The target was a type II toxin-antitoxin system mRNA interferase toxin of the RelE/StbE family, from Spirochaetota.

Target sequence: MTVKKYKINIYPSAEKDLLEIKEYFVNKLKTSPNNLFQKFYDSLDLLEFNPTIHSLVKDTYLNQLGYRMYPIDNFLVFYVIVNDEIQIHRFLYGKRDYLLIL

Starting nanobody, numbered sequentially rather than by an antibody scheme: QVQLQESGGGLVQAGGSLRLSCAASGYSISRLVVGWYRQAPGKEREFVAAITVSGSTLYADSVKGRFTISRDNAKNTVYLQMNSLKPEDTAVYYCAAKESFRGLVTYWGQGTQVTVSS

Folding the sequences together gives this model.
Amino acid sequence: MTVKKYKINIYPSAEKDLLEIKEYFVNKLKTSPNNLFQKFYDSLDLLEFNPTIHSLVKDTYLNQLGYRMYPIDNFLVFYVIVNDEIQIHRFLYGKRDYLLIL
Amino acid sequence: QVQLQESGGGLVQAGGSLRLSCAASGYSISRLVVGWYRQAPGKEREFVAAITVSGSTLYADSVKGRFTISRDNAKNTVYLQMNSLKPEDTAVYYCAAKESFRGLVTYWGQGTQVTVSS
Repeated sequence: MTVKKYKINIYPSAEKDLLEIKEYFVNKLKTSPNNLFQKFYDSLDLLEFNPTIHSLVKDTYLNQLGYRMYPIDNFLVFYVIVNDEIQIHRFLYGKRDYLLIL
Repeated sequence: QVQLQESGGGLVQAGGSLRLSCAASGYSISRLVVGWYRQAPGKEREFVAAITVSGSTLYADSVKGRFTISRDNAKNTVYLQMNSLKPEDTAVYYCAAKESFRGLVTYWGQGTQVTVSS
């Protein structure tokens, strides 16, 4: 009985994004990002069950690179599927111009 | 390690309802991401629904609005409530589970048959 198994790979760029968000919450907002991060990690568990649940982005450039995206609160997760790997590339505040930073 | 046992399958008329159960042993269901898959004869296995440790859910488009996944940690069991059943829902339903985030092993139940007559 075979179901294709995908591995989550959080890229260094996304790890840096998580650190920057943590620093912003703690240093500027004086609050914990823990609820946001729990939602982020929950979303990764769901991706392992159904990696293509989110459509390819509509932007022609990002579409051709294979990007998919979905929201968590006011943030966007950007990922691609390459072979059996779900690569999490970015986790960005949703009002940023992600075309300039992807 | 983790053992999963499905139950609740059977024969039902179109428009009817069934509730499937996935009982876990050897591990706490509260630490597992649990999903349901189904496989009809001659077709590939397809995703149906999943529930995370925190209770977030995901449904295939074909079942959204008709099926509900839930978890009862006290009974160490995940349920799939299936309403408004259609003949195309006929399949063997499999429970699958893995440890949250970067769990390497997916555990599978033996499957339970659901047959929806027109």

All structures and binding outcomes here were computed, and none was measured by experiment.

The first variant combined Ser100Tyr and Val105Asp in the binder's CDR3. Neither original residue had assignable contacts, because the starting nanobody, then the current lead, could not be placed reliably on the target. Predicted binding was preserved. The variant's position was just as uncertain, and both changes were dropped.

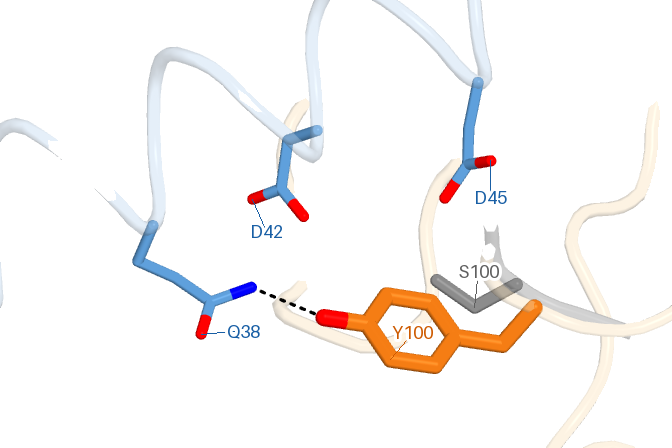
Ser100Tyr is shown with target Gln38, Asp42 and Asp45, with the old side chain gray, the new one orange and target residues blue. Each close-up shows one of several predicted models, with close polar atoms joined by dashes; the description keeps to bonds found in a majority of the models.

Phe101Tyr added a hydroxyl to a CDR3 ring with no known partner. When it was applied, predicted binding stayed flat. No dependable pose emerged, and Phe101 was retained.

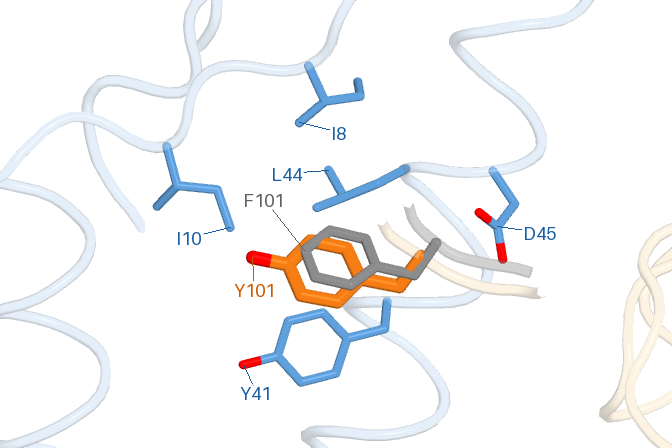
Phe101Tyr is shown with target Ile8, Ile10, Tyr41, Leu44 and Asp45.

Ser100Gly and Arg102Phe altered two CDR3 residues whose contacts were likewise undefined. The variant's predicted affinity stayed about level with the current lead. Gly100 grazed the target's Asp45, while Phe102 lay against its Ile8, Ile10, Tyr41 and Leu44 and made a backbone hydrogen bond to Asp45. These largely nonpolar contacts brought no evident advantage, and the pair was set aside.

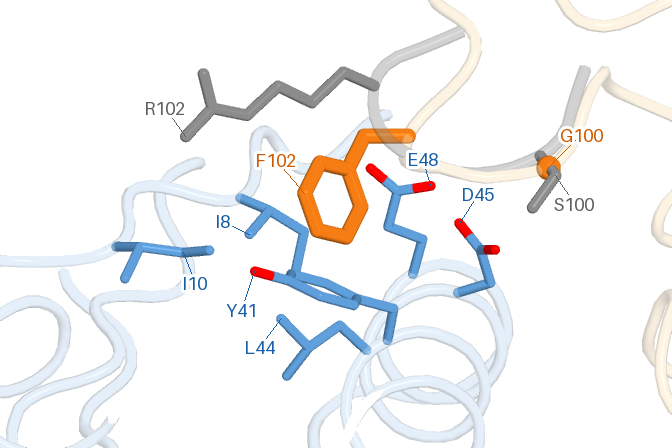
Arg102Phe and Ser100Gly are shown with target Ile8, Ile10, Tyr41, Leu44, Asp45 and Glu48.

Leu58Trp enlarged a CDR2 residue with no established contacts. Computed binding was roughly equivalent to that of the current lead. The placement remained unresolved, and Leu58 stayed.

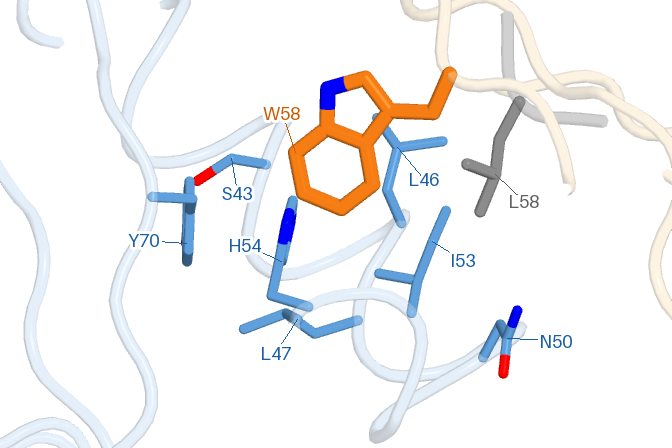
Leu58Trp is shown with target Ser43, Leu46, Leu47, Asn50, Ile53, His54 and Tyr70.

Val34Thr made a CDR1 residue, also without known partners, more polar at similar size. The variant's predicted binding paralleled that of the current lead. It too lacked a reliable pose and was not kept.

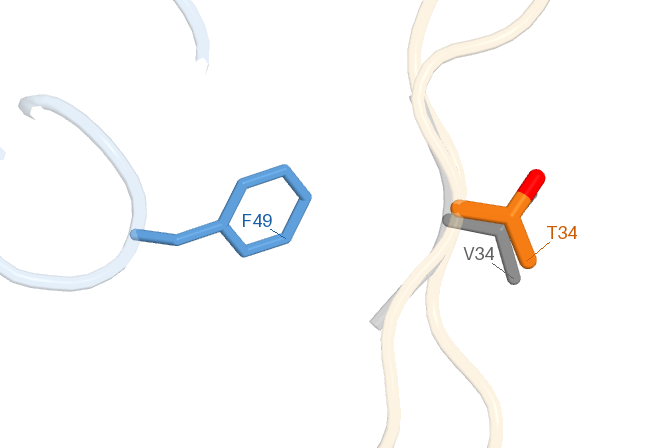
Val34Thr is shown with target Phe49.

Lys98Gln removed a positive charge from CDR3, where the lysine's contacts were undetermined. With glutamine in place, predicted binding fell, and Lys98 was retained. The charge may have suited this acidic target surface, but neither design had a pose firm enough to show it.

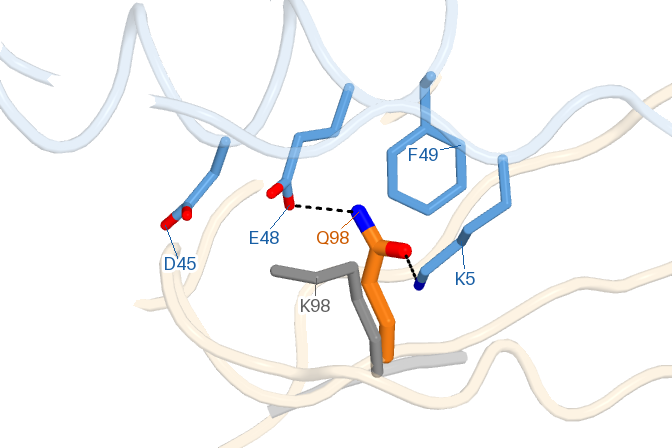
Lys98Gln is shown with target Lys5, Asp45, Glu48 and Phe49.

Thr52Ile in CDR2 was paired with Gly103Pro in CDR3, neither original residue having a defined partner. Predicted binding was diminished, and both were discarded. With the variant's placement uncertain, the loss could not be traced to either the added bulk or the stiffer backbone.

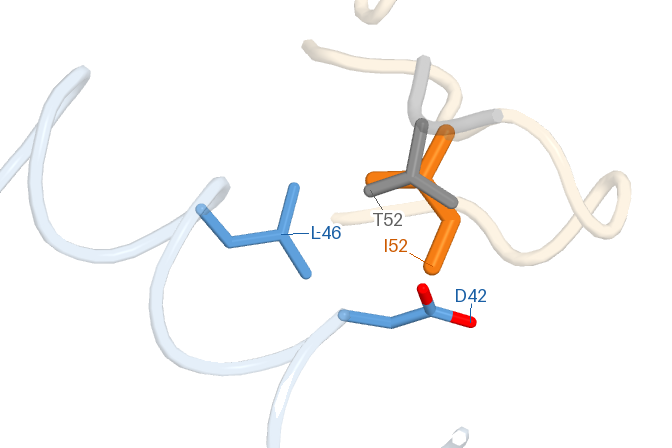
Thr52Ile is shown with target Asp42 and Leu46.

Thr52Ser in CDR2 was paired with Val105Pro in CDR3, again at positions without assignable contacts. When these were applied, predicted binding went up sharply, and the variant became the current lead. It had a defined pose, with Ser52 against Asp42 and Leu46 on a target helix and Pro105 making no consistent contact. The smaller serine may have allowed a closer approach, or proline may have shaped the loop; the pairing left the credit unassigned.

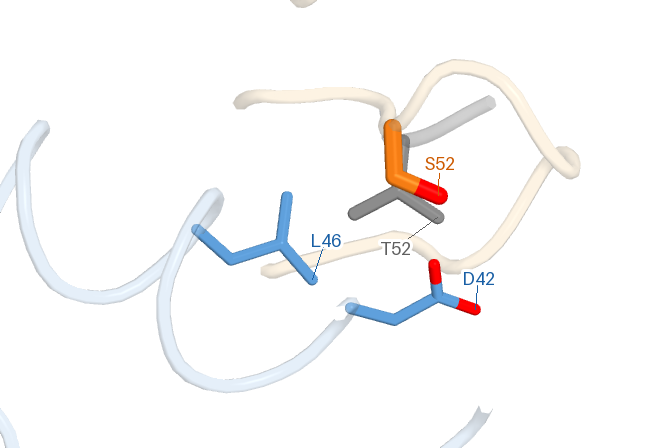
Thr52Ser is shown with target Asp42 and Leu46.

Ser54Glu replaced a CDR2 serine that hydrogen-bonded to the target's Asp42. The variant's predicted affinity sank far below the current lead, and Ser54 stayed. The pose was no longer reliable, probably because a hydrogen-bond donor had given way to a negative charge that would repel the aspartate.

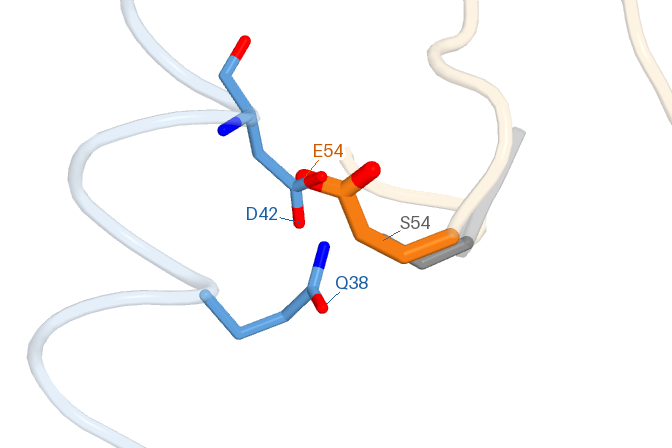
Ser54Glu is shown with target Gln38 and Asp42, the variant being laid onto the earlier design's pose.

Ala96Ile enlarged a CDR3 residue that only brushed the target's Phe49. Computed binding was about equivalent to that of the current lead. Ile96 packed against the ring, and the binder's Arg45 gained a hydrogen bond to the backbone of target Thr2. The extra bulk seemed tolerated but unrewarded, and Ala96 was retained.

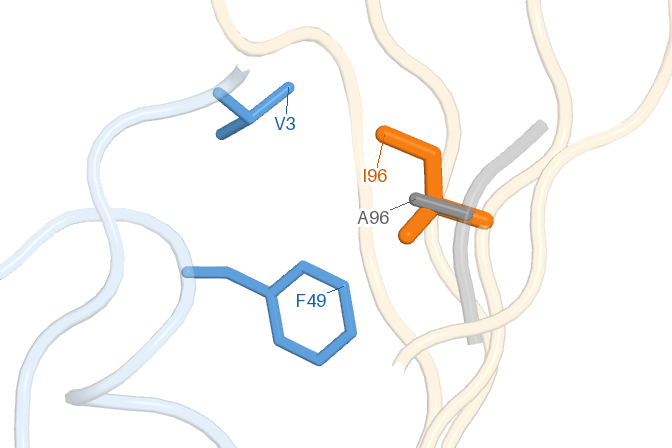
Ala96Ile is shown with target Val3 and Phe49.

Gly35Leu introduced a side chain in CDR1 where glycine lightly touched the target's Phe49. In the prediction, this variant underperformed the current lead by a wide margin and was discarded. Its placement became uncertain, suggesting that leucine filled space needed by the target's ring.

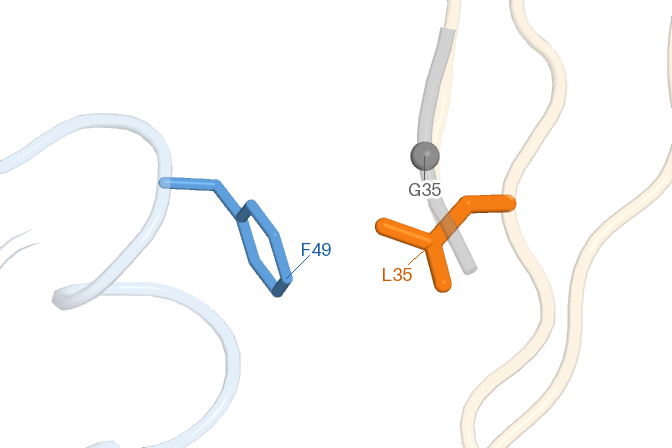
Gly35Leu is shown with target Phe49.

Val33Ala in CDR1 came with Ser100Ala in CDR3. The valine had packed against the target's Asp45 and Phe49, and the serine had hydrogen-bonded to Asp45. With both alanines in place, predicted binding rose, making this the current lead. Ala33 kept only the Phe49 contact, Ala100 merely grazed Asp45, and the binder's Lys98 stopped packing against that aspartate. These losses did not explain the gain, and neither change was isolated.

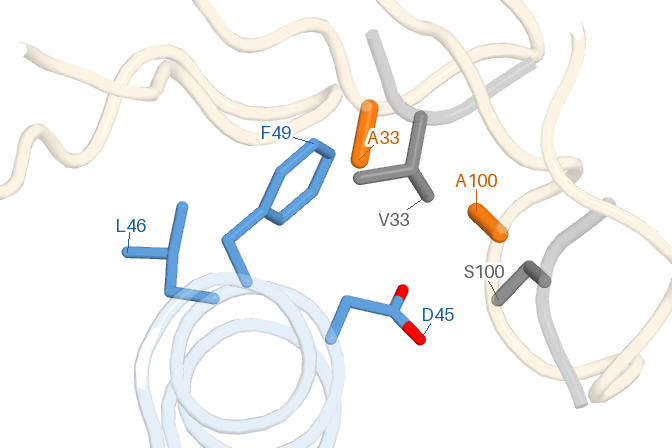
Val33Ala and Ser100Ala are shown with target Asp45, Leu46 and Phe49.

Ala33Glu and Gly35Leu altered two CDR1 residues at the target's Phe49, which the alanine packed against and the glycine skimmed. Predicted binding was greatly diminished, and the pair was dropped. No reliable pose remained. Leucine alone had been disruptive before, so any further penalty from glutamate near the target's Asp45 could not be separated.

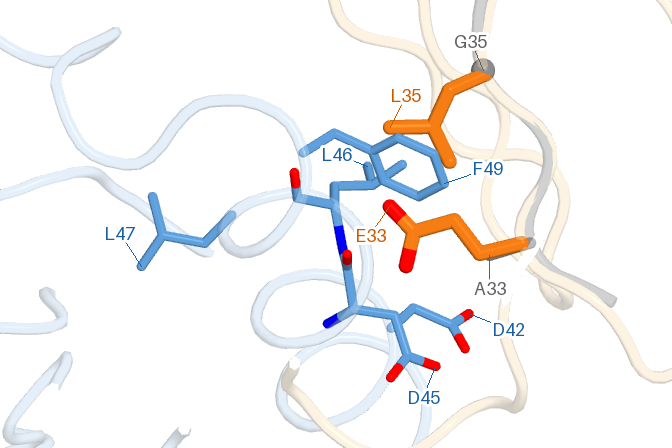
Ala33Glu and Gly35Leu are shown with target Asp42, Asp45, Leu46, Leu47 and Phe49, the variant being laid onto the earlier design's pose.

Val34Leu in CDR1 accompanied Leu58Pro in CDR2. The valine had made marginal contact with the target's Phe49, and the leucine had rested on its Leu46 and Ile53. When both were applied, predicted binding went down, and neither was kept. The new residues had the same partners, but the binder's Ser52 lost its packing against target Asp42. Proline may have distorted CDR2, although Leu34 could also have contributed.

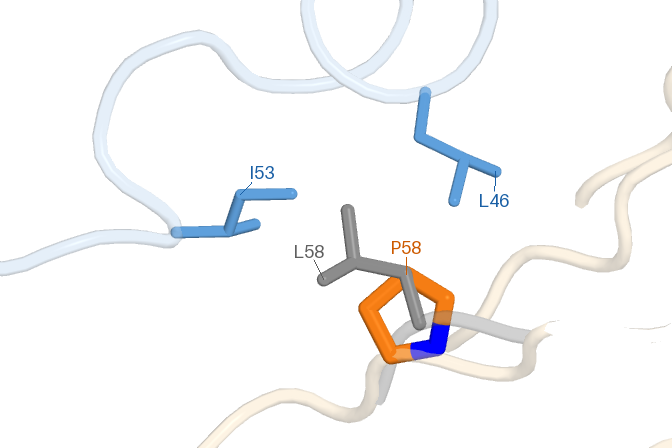
Leu58Pro is shown with target Leu46 and Ile53.

Ser54Asp put a short acidic side chain in place of the CDR2 hydroxyl bonded to the target's Asp42. The variant's predicted affinity dropped far below the current lead, so serine remained. Asp54 pressed against Asp42, bringing like charges together. The binder's Leu104 and Pro105 gained contacts with target Lys5 and Phe49, respectively, while its Lys98 lost packing against Glu48. That both acids fared badly here pointed to charge repulsion and the missing hydrogen bond rather than length.

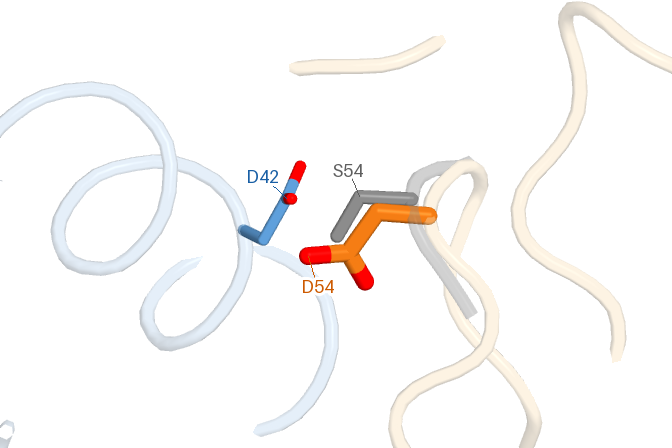
Ser54Asp is shown with target Asp42.

Gly35Pro in CDR1 and Ala100Thr in CDR3 replaced residues in light contact with the target's Phe49 and Asp45, respectively. Computed binding was much worse than that of the current lead, and both were rejected. The pose became unreliable, as it had whenever Gly35 was replaced. This fitted a need for glycine there, though Thr100 may have shared the blame.

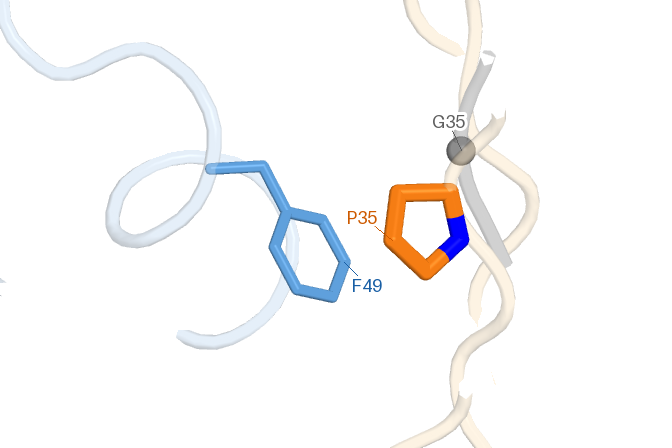
Gly35Pro is shown with target Phe49.

Phe101Tyr was then revisited. By now the CDR3 phenylalanine packed against the target's Tyr41, Asp42 and Asp45, with a backbone hydrogen bond to Asp45. The variant was predicted to outperform the current lead and replaced it. Tyr101 kept the backbone bond and the packing on Tyr41 and Asp42, and added a hydrogen bond to Asp42. The same change had been neutral in the starting nanobody, suggesting that the hydroxyl helped only once the ring was held beside an acceptor.

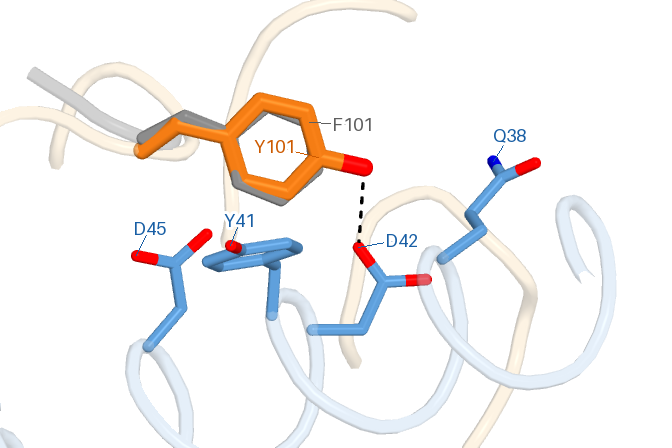
Phe101Tyr is shown with target Gln38, Tyr41, Asp42 and Asp45.

Pro105Ile replaced a CDR3 residue that had no persistent contact with the target. With isoleucine in place, predicted binding rose, and the change was kept. Ile105 packed against the target's Glu48 and Phe49, and the binder's Lys98 regained its packing on Asp45. The branched nonpolar side chain probably reached surface that proline had left uncovered.

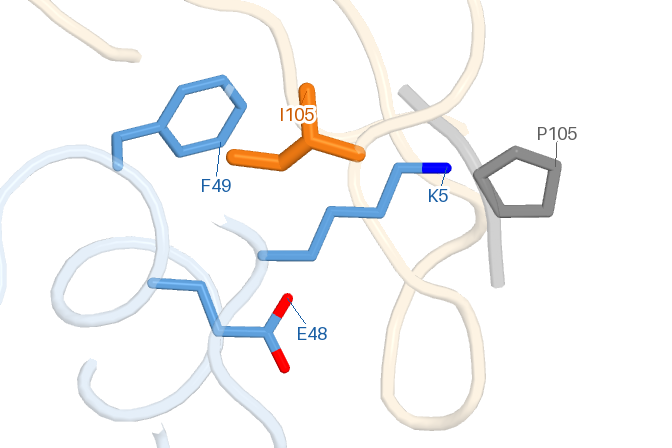
Pro105Ile is shown with target Lys5, Glu48 and Phe49.

This variant was the best overall, with a confidently modelled interface and far better predicted binding than the start. Its net changes were Val33Ala, Thr52Ser, Ser100Ala, Phe101Tyr and Val105Ile.

Final sequence: QVQLQESGGGLVQAGGSLRLSCAASGYSISRLAVGWYRQAPGKEREFVAAISVSGSTLYADSVKGRFTISRDNAKNTVYLQMNSLKPEDTAVYYCAAKEAYRGLITYWGQGTQVTVSS

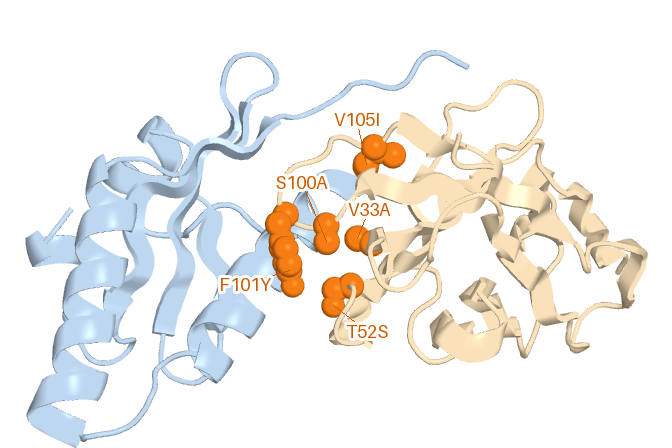
The whole final complex is shown with the target pale blue, the binder pale orange and side chains that differ from the start as orange spheres.

The predictions favored a binder that surrounded the target's Phe49 with nonpolar groups while leaving room for the ring. The binder's Ala33, Ala50 and Ile105 packed against it, as did framework Phe47 and Tyr37, the latter also hydrogen-bonding to its backbone. Binder Leu58 covered target Leu46 and Ile53, the small Ser52 fitted against Asp42 and Leu46, and framework Arg45 and Trp108 rested on target Val3.

The acidic face of the target helix was best met with hydrogen-bond donors and a positive charge. Binder Ser54 bonded to target Asp42, and binder Tyr101 bonded to Gln38, Asp42 and, through its backbone, Asp45, while packing on Tyr41. The binder's Lys98 formed salt bridges with target Asp45 and Glu48. The predictions argued against an acid at binder position 54, loss of the lysine at 98 and replacement of Gly35, and more tentatively against glutamate at 33 or proline at 58.